# Tuning a minibinder against a universal stress protein

The target, a universal stress protein from Pseudomonadota: MLKHILLATDGSTASDHAAALAVDLARSMGAKLTSLYAVDPYPYLAVGEMSTEGVQYYMAAAQQEAAAAHAKVQALCNQGSTVVLQTIVVEDRAVSKAIVENAHSEGADMIVIGSHGRTGIAKLMLGSITTKVLAESTLPVLVAR

The starting binder, 76 residues long: MSEEELRKMKVKAEFEVPDVVFVGKEFSYEILESIGRWLVDRYGRAKSEEEREEIRKALEKVEEAKEEIIREARRR

The site centered on the target's last strand, Val141 to Ala144, with Pro140 and Arg145 at either end. Nearby lay the target's Met110, Leu134, its N-terminal Met1 and Leu2, and a helix face running from His17 to Met29. The binder's second strand paired with the target strand through backbone hydrogen bonds, while its second helix covered the target's helix face and N-terminus.

All structures and outcomes described here were computed rather than measured. Each step was made on the best design so far, called the template, and compared with it.

## Step 1: Leucine in place of Phe22, phenylalanine in place of Ile31

Phe22, on the binder's pairing strand, rested against target Met110 and Leu142, and Ile31, on its second helix, touched target Leu2. Together the changes were predicted to destabilize the complex and were dropped. Phe31 reached target Leu2, Met110 and Pro140, but Leu22 and binder Ile35 both lost Met110, and binder Ser34 lost its hydrogen bond to Leu2. Moving the aromatic bulk may have disturbed the surrounding fit.

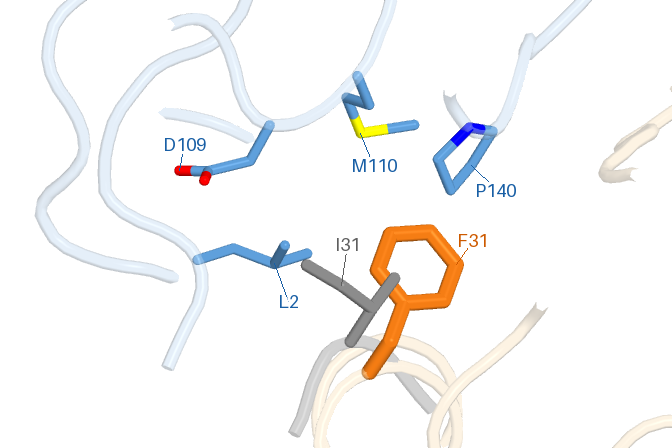
Phenylalanine (orange) in place of binder Ile31 (gray), with target Leu2, Asp109, Met110 and Pro140 in blue. The close-ups each come from a single predicted structure, whose polar contacts are dashed; some don't hold up in repeat predictions, and the text doesn't count them.

## Step 2: Glycine in place of Pro18, histidine in place of Phe27

Both positions lay in binder loops, where Pro18 had no lasting target contact and Phe27 leaned on target Pro140. The modelled interface improved, and this design became the template. His27 kept the Pro140 contact, Gly18 grazed target Arg145, and binder Ile31 and Ile35 gained packing. Glycine may have let the loop relax ahead of the pairing strand, although neither change was tested alone.

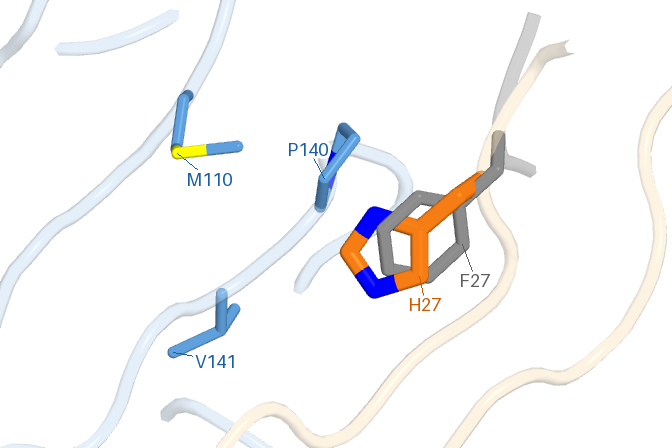
Histidine in place of binder Phe27, near target Met110, Pro140 and Val141.

## Step 3: Arginine in place of Lys10

Lys10, in a binder loop, only brushed target Thr138. With arginine, predicted affinity decreased, so lysine stayed. Arg10 made no consistent contact, and binder Lys25 moved its hydrogen bond from the backbone of target Ser137 to that of Ala135. These small shifts did not explain the loss.

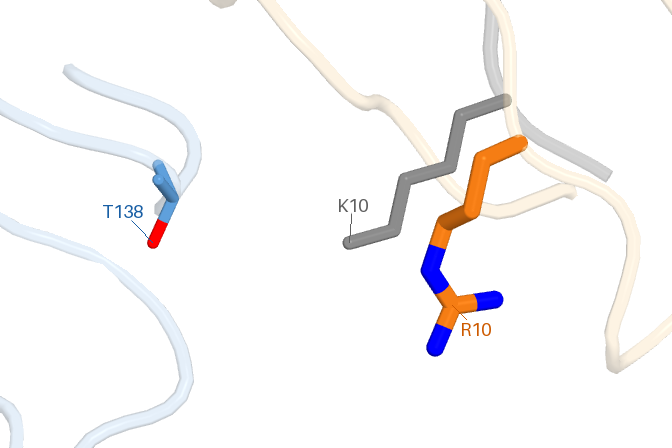
Arginine in place of binder Lys10, with target Thr138.

## Step 4: Aspartate in place of Glu30

Glu30, on the binder's second helix, formed a hydrogen bond to the backbone of target Met1. Predicted binding was essentially unchanged, and the template was kept. The shorter aspartate only skimmed Met1, suggesting that this bond at the chain's end contributed little.

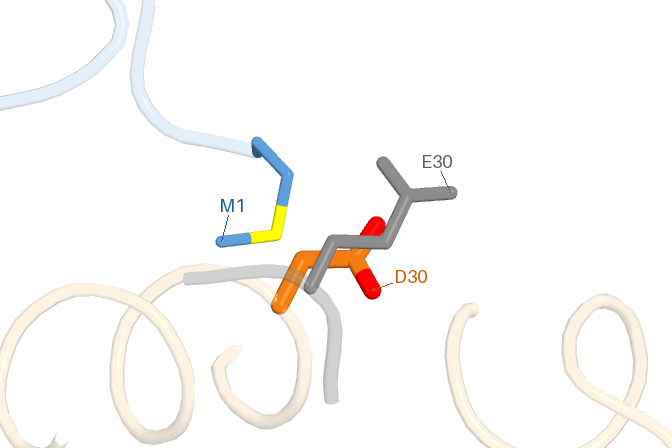
Aspartate in place of binder Glu30, beside target Met1.

## Step 5: Valines in place of Gly24 and Glu26

Binder Gly24 paired through its backbone with target Val141, while Glu26, in the following loop, lightly touched target Pro140. The double change was predicted to impair binding and was set aside. Val24 kept the pairing and added contact with target Leu134, and Val26 grazed target Thr138 and Pro140. However, binder Ser34 lost its hydrogen bond to target Leu2. The branched side chains may have altered how the adjoining helix sat.

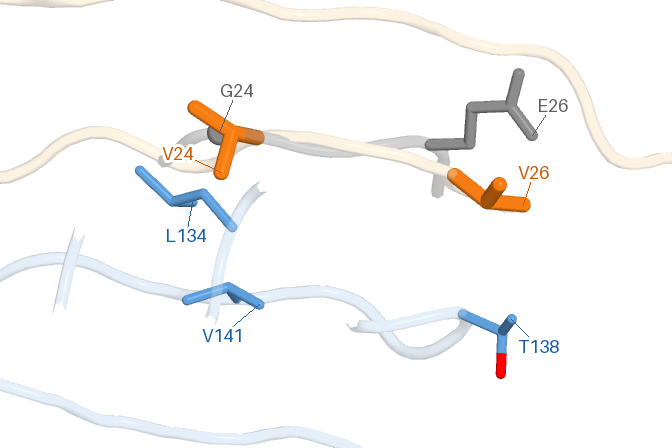
Valines in place of binder Gly24 and Glu26, with target Leu134, Thr138 and Val141.

## Step 6: Phenylalanine in place of Val20

Val20, on the binder's pairing strand, lay against target Leu21. The variant was predicted to bind more tightly and became the template. Phe20 settled against target Leu142, as did binder Trp38. The larger nonpolar side chain probably filled the hydrophobic space between the target's strand and helix more completely.

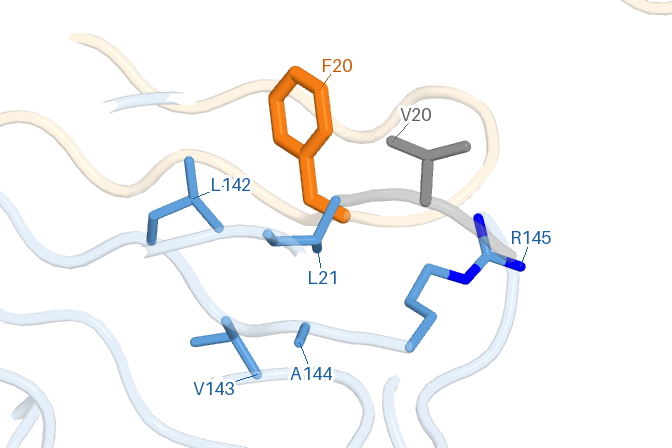
Phenylalanine in place of binder Val20, with the old binder overlaid on the new pose, near target Leu21 and Leu142 to Arg145.

## Step 7: Asparagine in place of Asp41

Asp41, on the binder's second helix, was hydrogen bonded to target Ser28. Predicted affinity held about level, and aspartate was retained. The neutral Asn41 made only slight contact with Ser28, and binder Trp38 lost its packing there, so these interactions appeared dispensable.

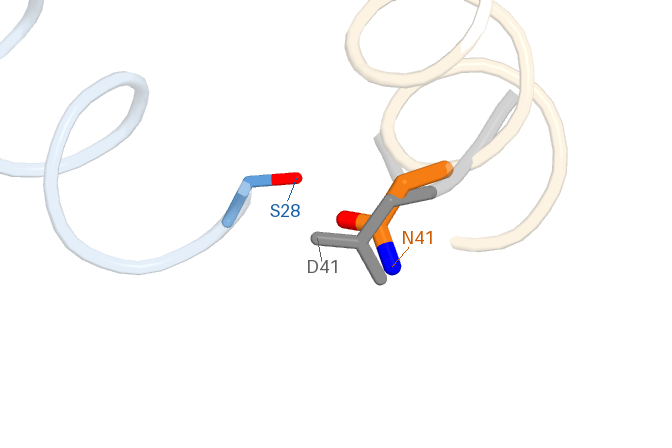
Asparagine in place of binder Asp41, beside target Ser28.

## Step 8: Aspartate in place of Glu16

Glu16, on the binder's first strand, formed a salt bridge with target Arg145. The modelled interface was about as good as before, and the template stood. Asp16 preserved the charge pair despite its shorter reach, and the loss of packing between binder Val21 and Arg145 had no evident cost.

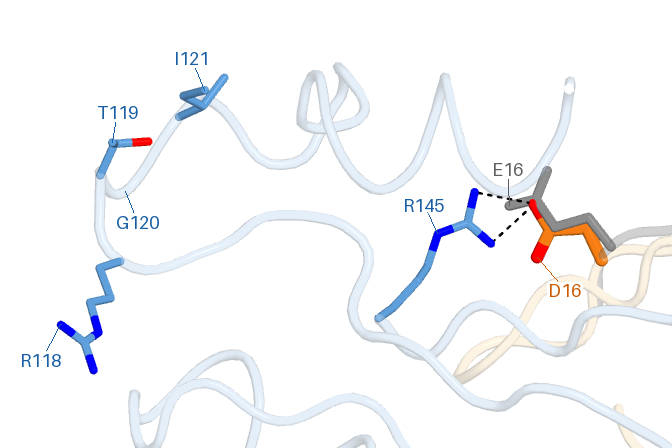
Aspartate in place of binder Glu16, with target Arg145 and Arg118 to Ile121.

## Step 9: Alanine in place of Phe20, glycine in place of Asp41

Binder Phe20 covered target Leu142, and binder Asp41 bonded to target Ser28. Predicted affinity decreased sharply, and both changes were discarded. Ala20 still touched Leu142, but Gly41 had no steady partner, and binder Arg37 and Trp38 lost contact with target Met29 and Ser28, respectively. Alanine buries much less surface than phenylalanine, and glycine tends to weaken helices, so either or both could have been responsible.

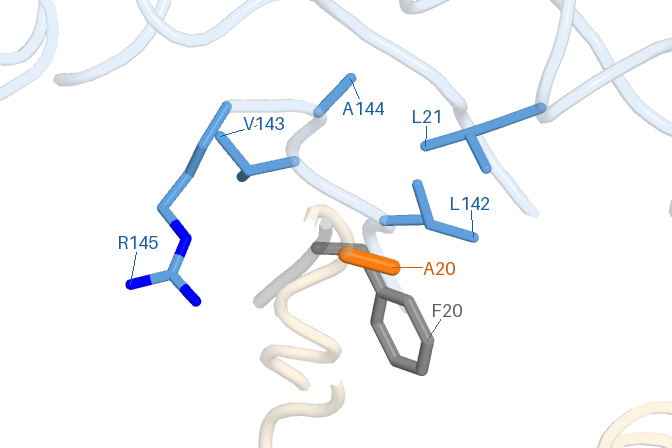
Alanine in place of binder Phe20, near target Leu21 and Leu142 to Arg145.

## Step 10: Glutamine in place of Phe20

Binder Phe20, the partner of target Leu142, was now changed alone. The variant was predicted to bind more weakly, so phenylalanine remained. Gln20 merely brushed target Leu21 and Val143, and binder Phe22 and Lys25 lost packing along target Thr138 to Pro140. A polar amide was probably a poor match for this hydrophobic patch.

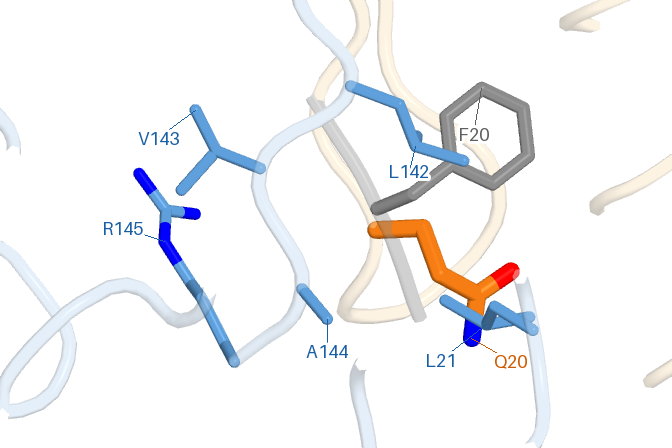
Glutamine in place of binder Phe20, near target Leu21 and Leu142 to Arg145.

## Step 11: Valine in place of His27

In the current template, the binder's loop residue His27 no longer held a steady target contact. Valine was predicted to stabilize the complex and was carried forward. Val27 sat against target Pro140, and binder Phe20 gained contact with target Leu21. Hydrogen bonds also formed from binder Val17 to target Arg145 and from binder Lys25 to target Ala135, though some peripheral packing was lost. A compact nonpolar side chain likely suited the proline ring better than histidine did.

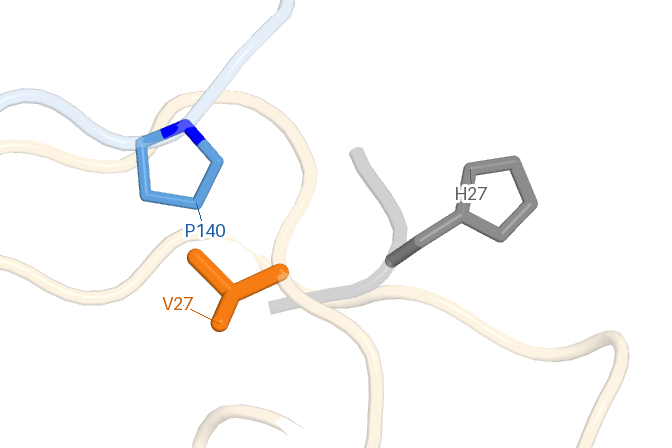
Valine in place of binder His27, beside target Pro140.

## Step 12: Aspartate in place of Ile31, serine in place of Arg45

On the binder's second helix, Ile31 touched target Leu2 and Arg45 formed a salt bridge with target Asp24. The modelled interface deteriorated, and neither change was kept. Asp31 stayed against Leu2 and bonded to the backbone of target Met1, but Ser45 lost hold of the target, and binder Val27 lost Pro140. The cost may have come from a charge in nonpolar surroundings, the missing salt bridge, or both.

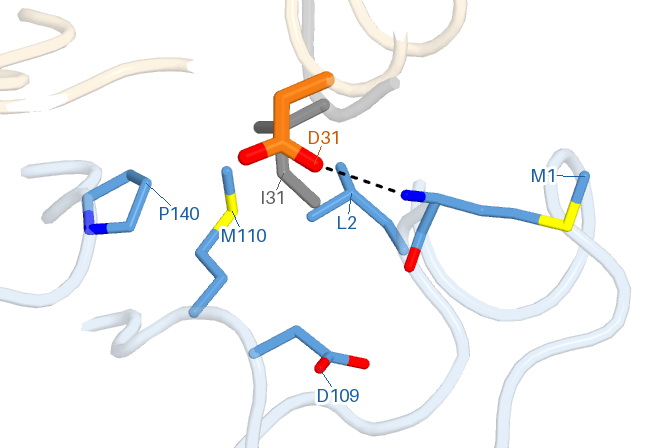
Aspartate in place of binder Ile31, with target Met1, Leu2, Asp109, Met110 and Pro140.

## Step 13: Tyrosine in place of Trp38

Trp38, on the binder's second helix, spanned target Leu21, Leu25 and Leu142 and was hydrogen bonded to Asp24. Predicted binding scarcely moved, and tryptophan stayed. Tyr38 lost Leu142 but kept the other leucines and the Asp24 bond, and reached target Ser28. Another aromatic hydrogen bond donor could apparently do much the same job.

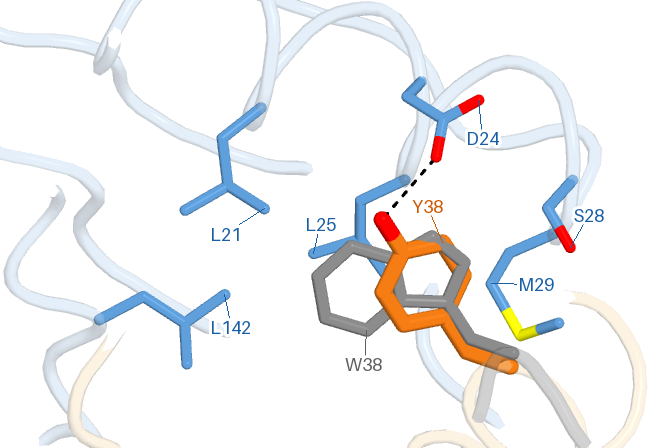
Tyrosine in place of binder Trp38, with target Leu21, Asp24, Leu25, Ser28, Met29 and Leu142.

## Step 14: Arginine in place of Lys25

From a binder loop, Lys25 donated hydrogen bonds to the backbone of target Leu134, Ala135 and Ser137. Predicted affinity was similar, leaving the template as it was. Arg25 made the same bonds. Carbonyl groups exposed at the end of a helix attract positive charge, which probably explained why either residue served.

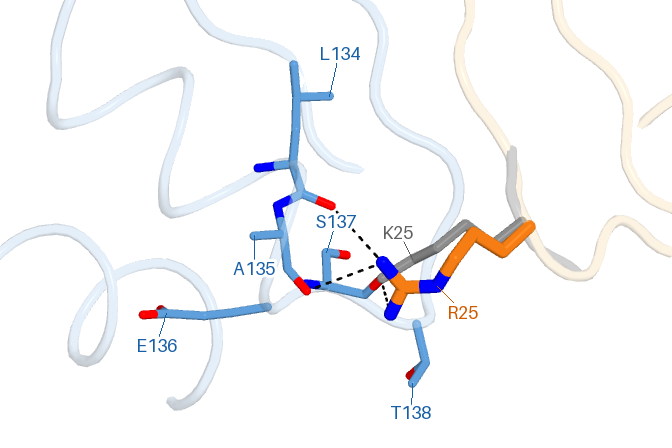
Arginine in place of binder Lys25, alongside target Leu134 to Thr138.

## Step 15: Methionine in place of Phe22, glutamate in place of Lys25

Binder Phe22 lay against target Met110 and Pro140, while binder Lys25 capped the target helix just described. This pair of changes was predicted to impair binding and was rejected. Met22 made only glancing contacts, and Glu25 made no steady ones. Losing the ring's packing and presenting a negative charge to carbonyl oxygens were both plausible causes.

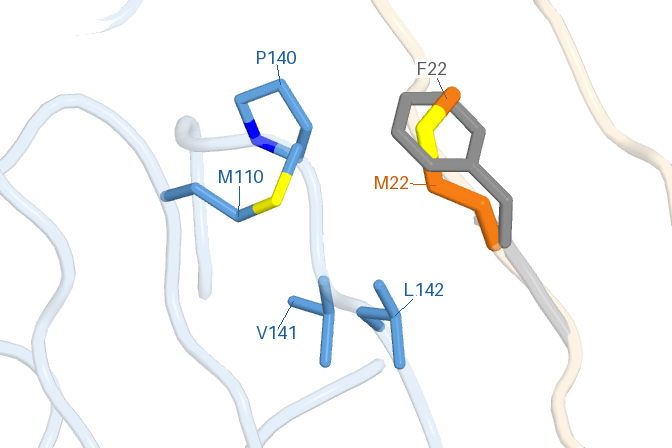
Methionine in place of binder Phe22, near target Met110 and Pro140 to Leu142.

## Step 16: Alanine in place of Glu16

Binder Glu16 lay along target Arg145 and paired with its charge. Removing the acid left predicted binding about the same, and the template was retained. Ala16 hardly reached Arg145, which implied that the salt bridge added little, as is common when water competes for charged groups.

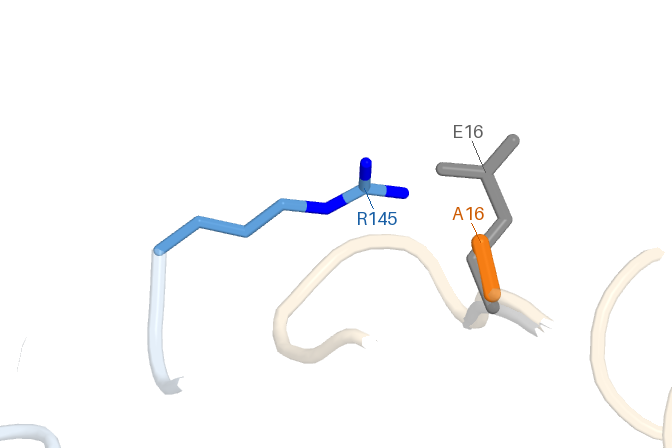
Alanine in place of binder Glu16, beside target Arg145.

## Step 17: Phenylalanine in place of Tyr29

Tyr29, on the binder's second helix, had no persistent target contact. The change was predicted to be roughly neutral and was not adopted. Phe29 also stayed clear of the target, so the missing hydroxyl presumably had no role at the interface.

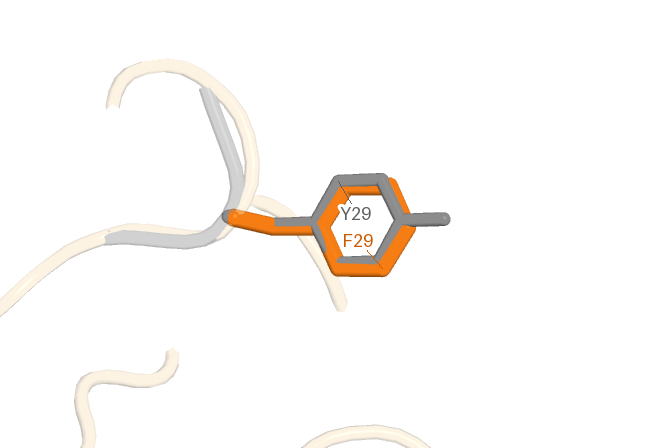
Phenylalanine in place of binder Tyr29, with no target residue near enough to show.

## Step 18: Tyrosine in place of Val23

Val23, on the binder's pairing strand, touched target Leu134 and shared backbone hydrogen bonding with Val141. The modelled interface neither improved nor deteriorated appreciably, and valine was kept. Tyr23 preserved both interactions and reached target Val143, while binder Asp19 lost packing against target His17. There seemed to be room for a ring, but no net benefit.

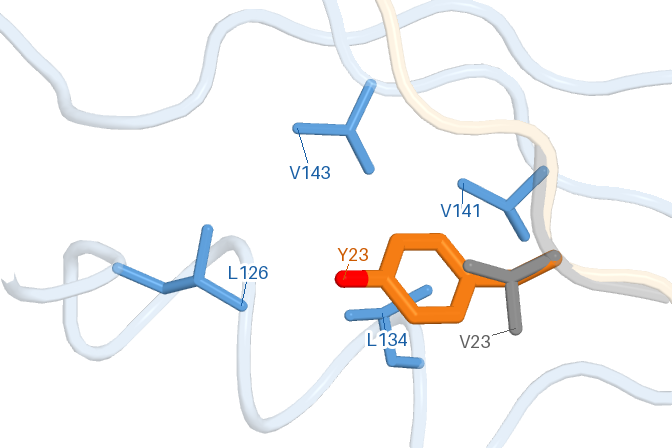
Tyrosine in place of binder Val23, with target Leu126, Leu134, Val141 and Val143.

## The final design and what the target favored

The best design overall came from step 11: MSEEELRKMKVKAEFEVGDFVFVGKEVSYEILESIGRWLVDRYGRAKSEEEREEIRKALEKVEEAKEEIIREARRR

It carried glycine in place of Pro18, phenylalanine in place of Val20 and valine in place of Phe27. It was predicted to bind far more tightly than the starting binder, and its interface was modelled with confidence.

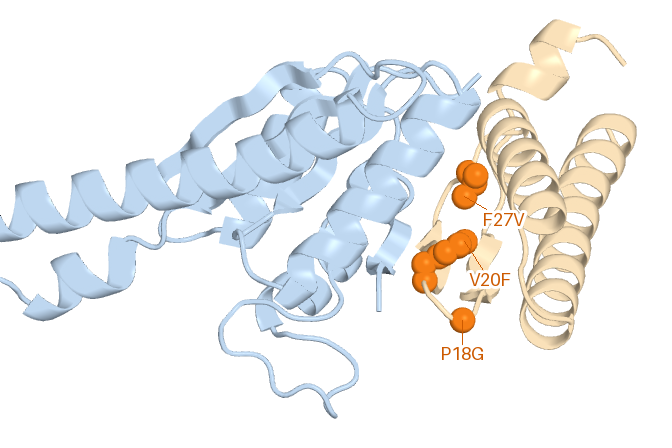
The whole final complex, with the target in pale blue, the binder in pale orange and the side chains that differ from the start as orange spheres.

The predictions favored a binder that extended the target's sheet, with binder Val21 and Val23 pairing with target Val143 and Val141, and the backbone of binder residues 17 to 19 holding target Arg145. The clearest side chain preferences, each isolated by a single change, were a large hydrophobic ring at binder position 20, against target Leu21 and Leu142, and a compact nonpolar residue at 27, against target Pro140. Glycine at 18 was favored only as part of a pair.

The favored models also had an aromatic hydrogen bond donor at binder position 38 and a positive residue at 25. Binder Phe22, Ile31 and Arg45 appeared worth keeping, although that evidence came from double changes. Binder positions 16, 23, 29, 30 and 41 tolerated the single changes tried, without predicted gain.

The predictions disfavored glutamine at binder position 20 and, for unclear reasons, arginine at 10. Within pairs, they also disfavored acids at 25 or 31, valines at 24 and 26, and above all alanine at 20 combined with glycine in the helix at 41.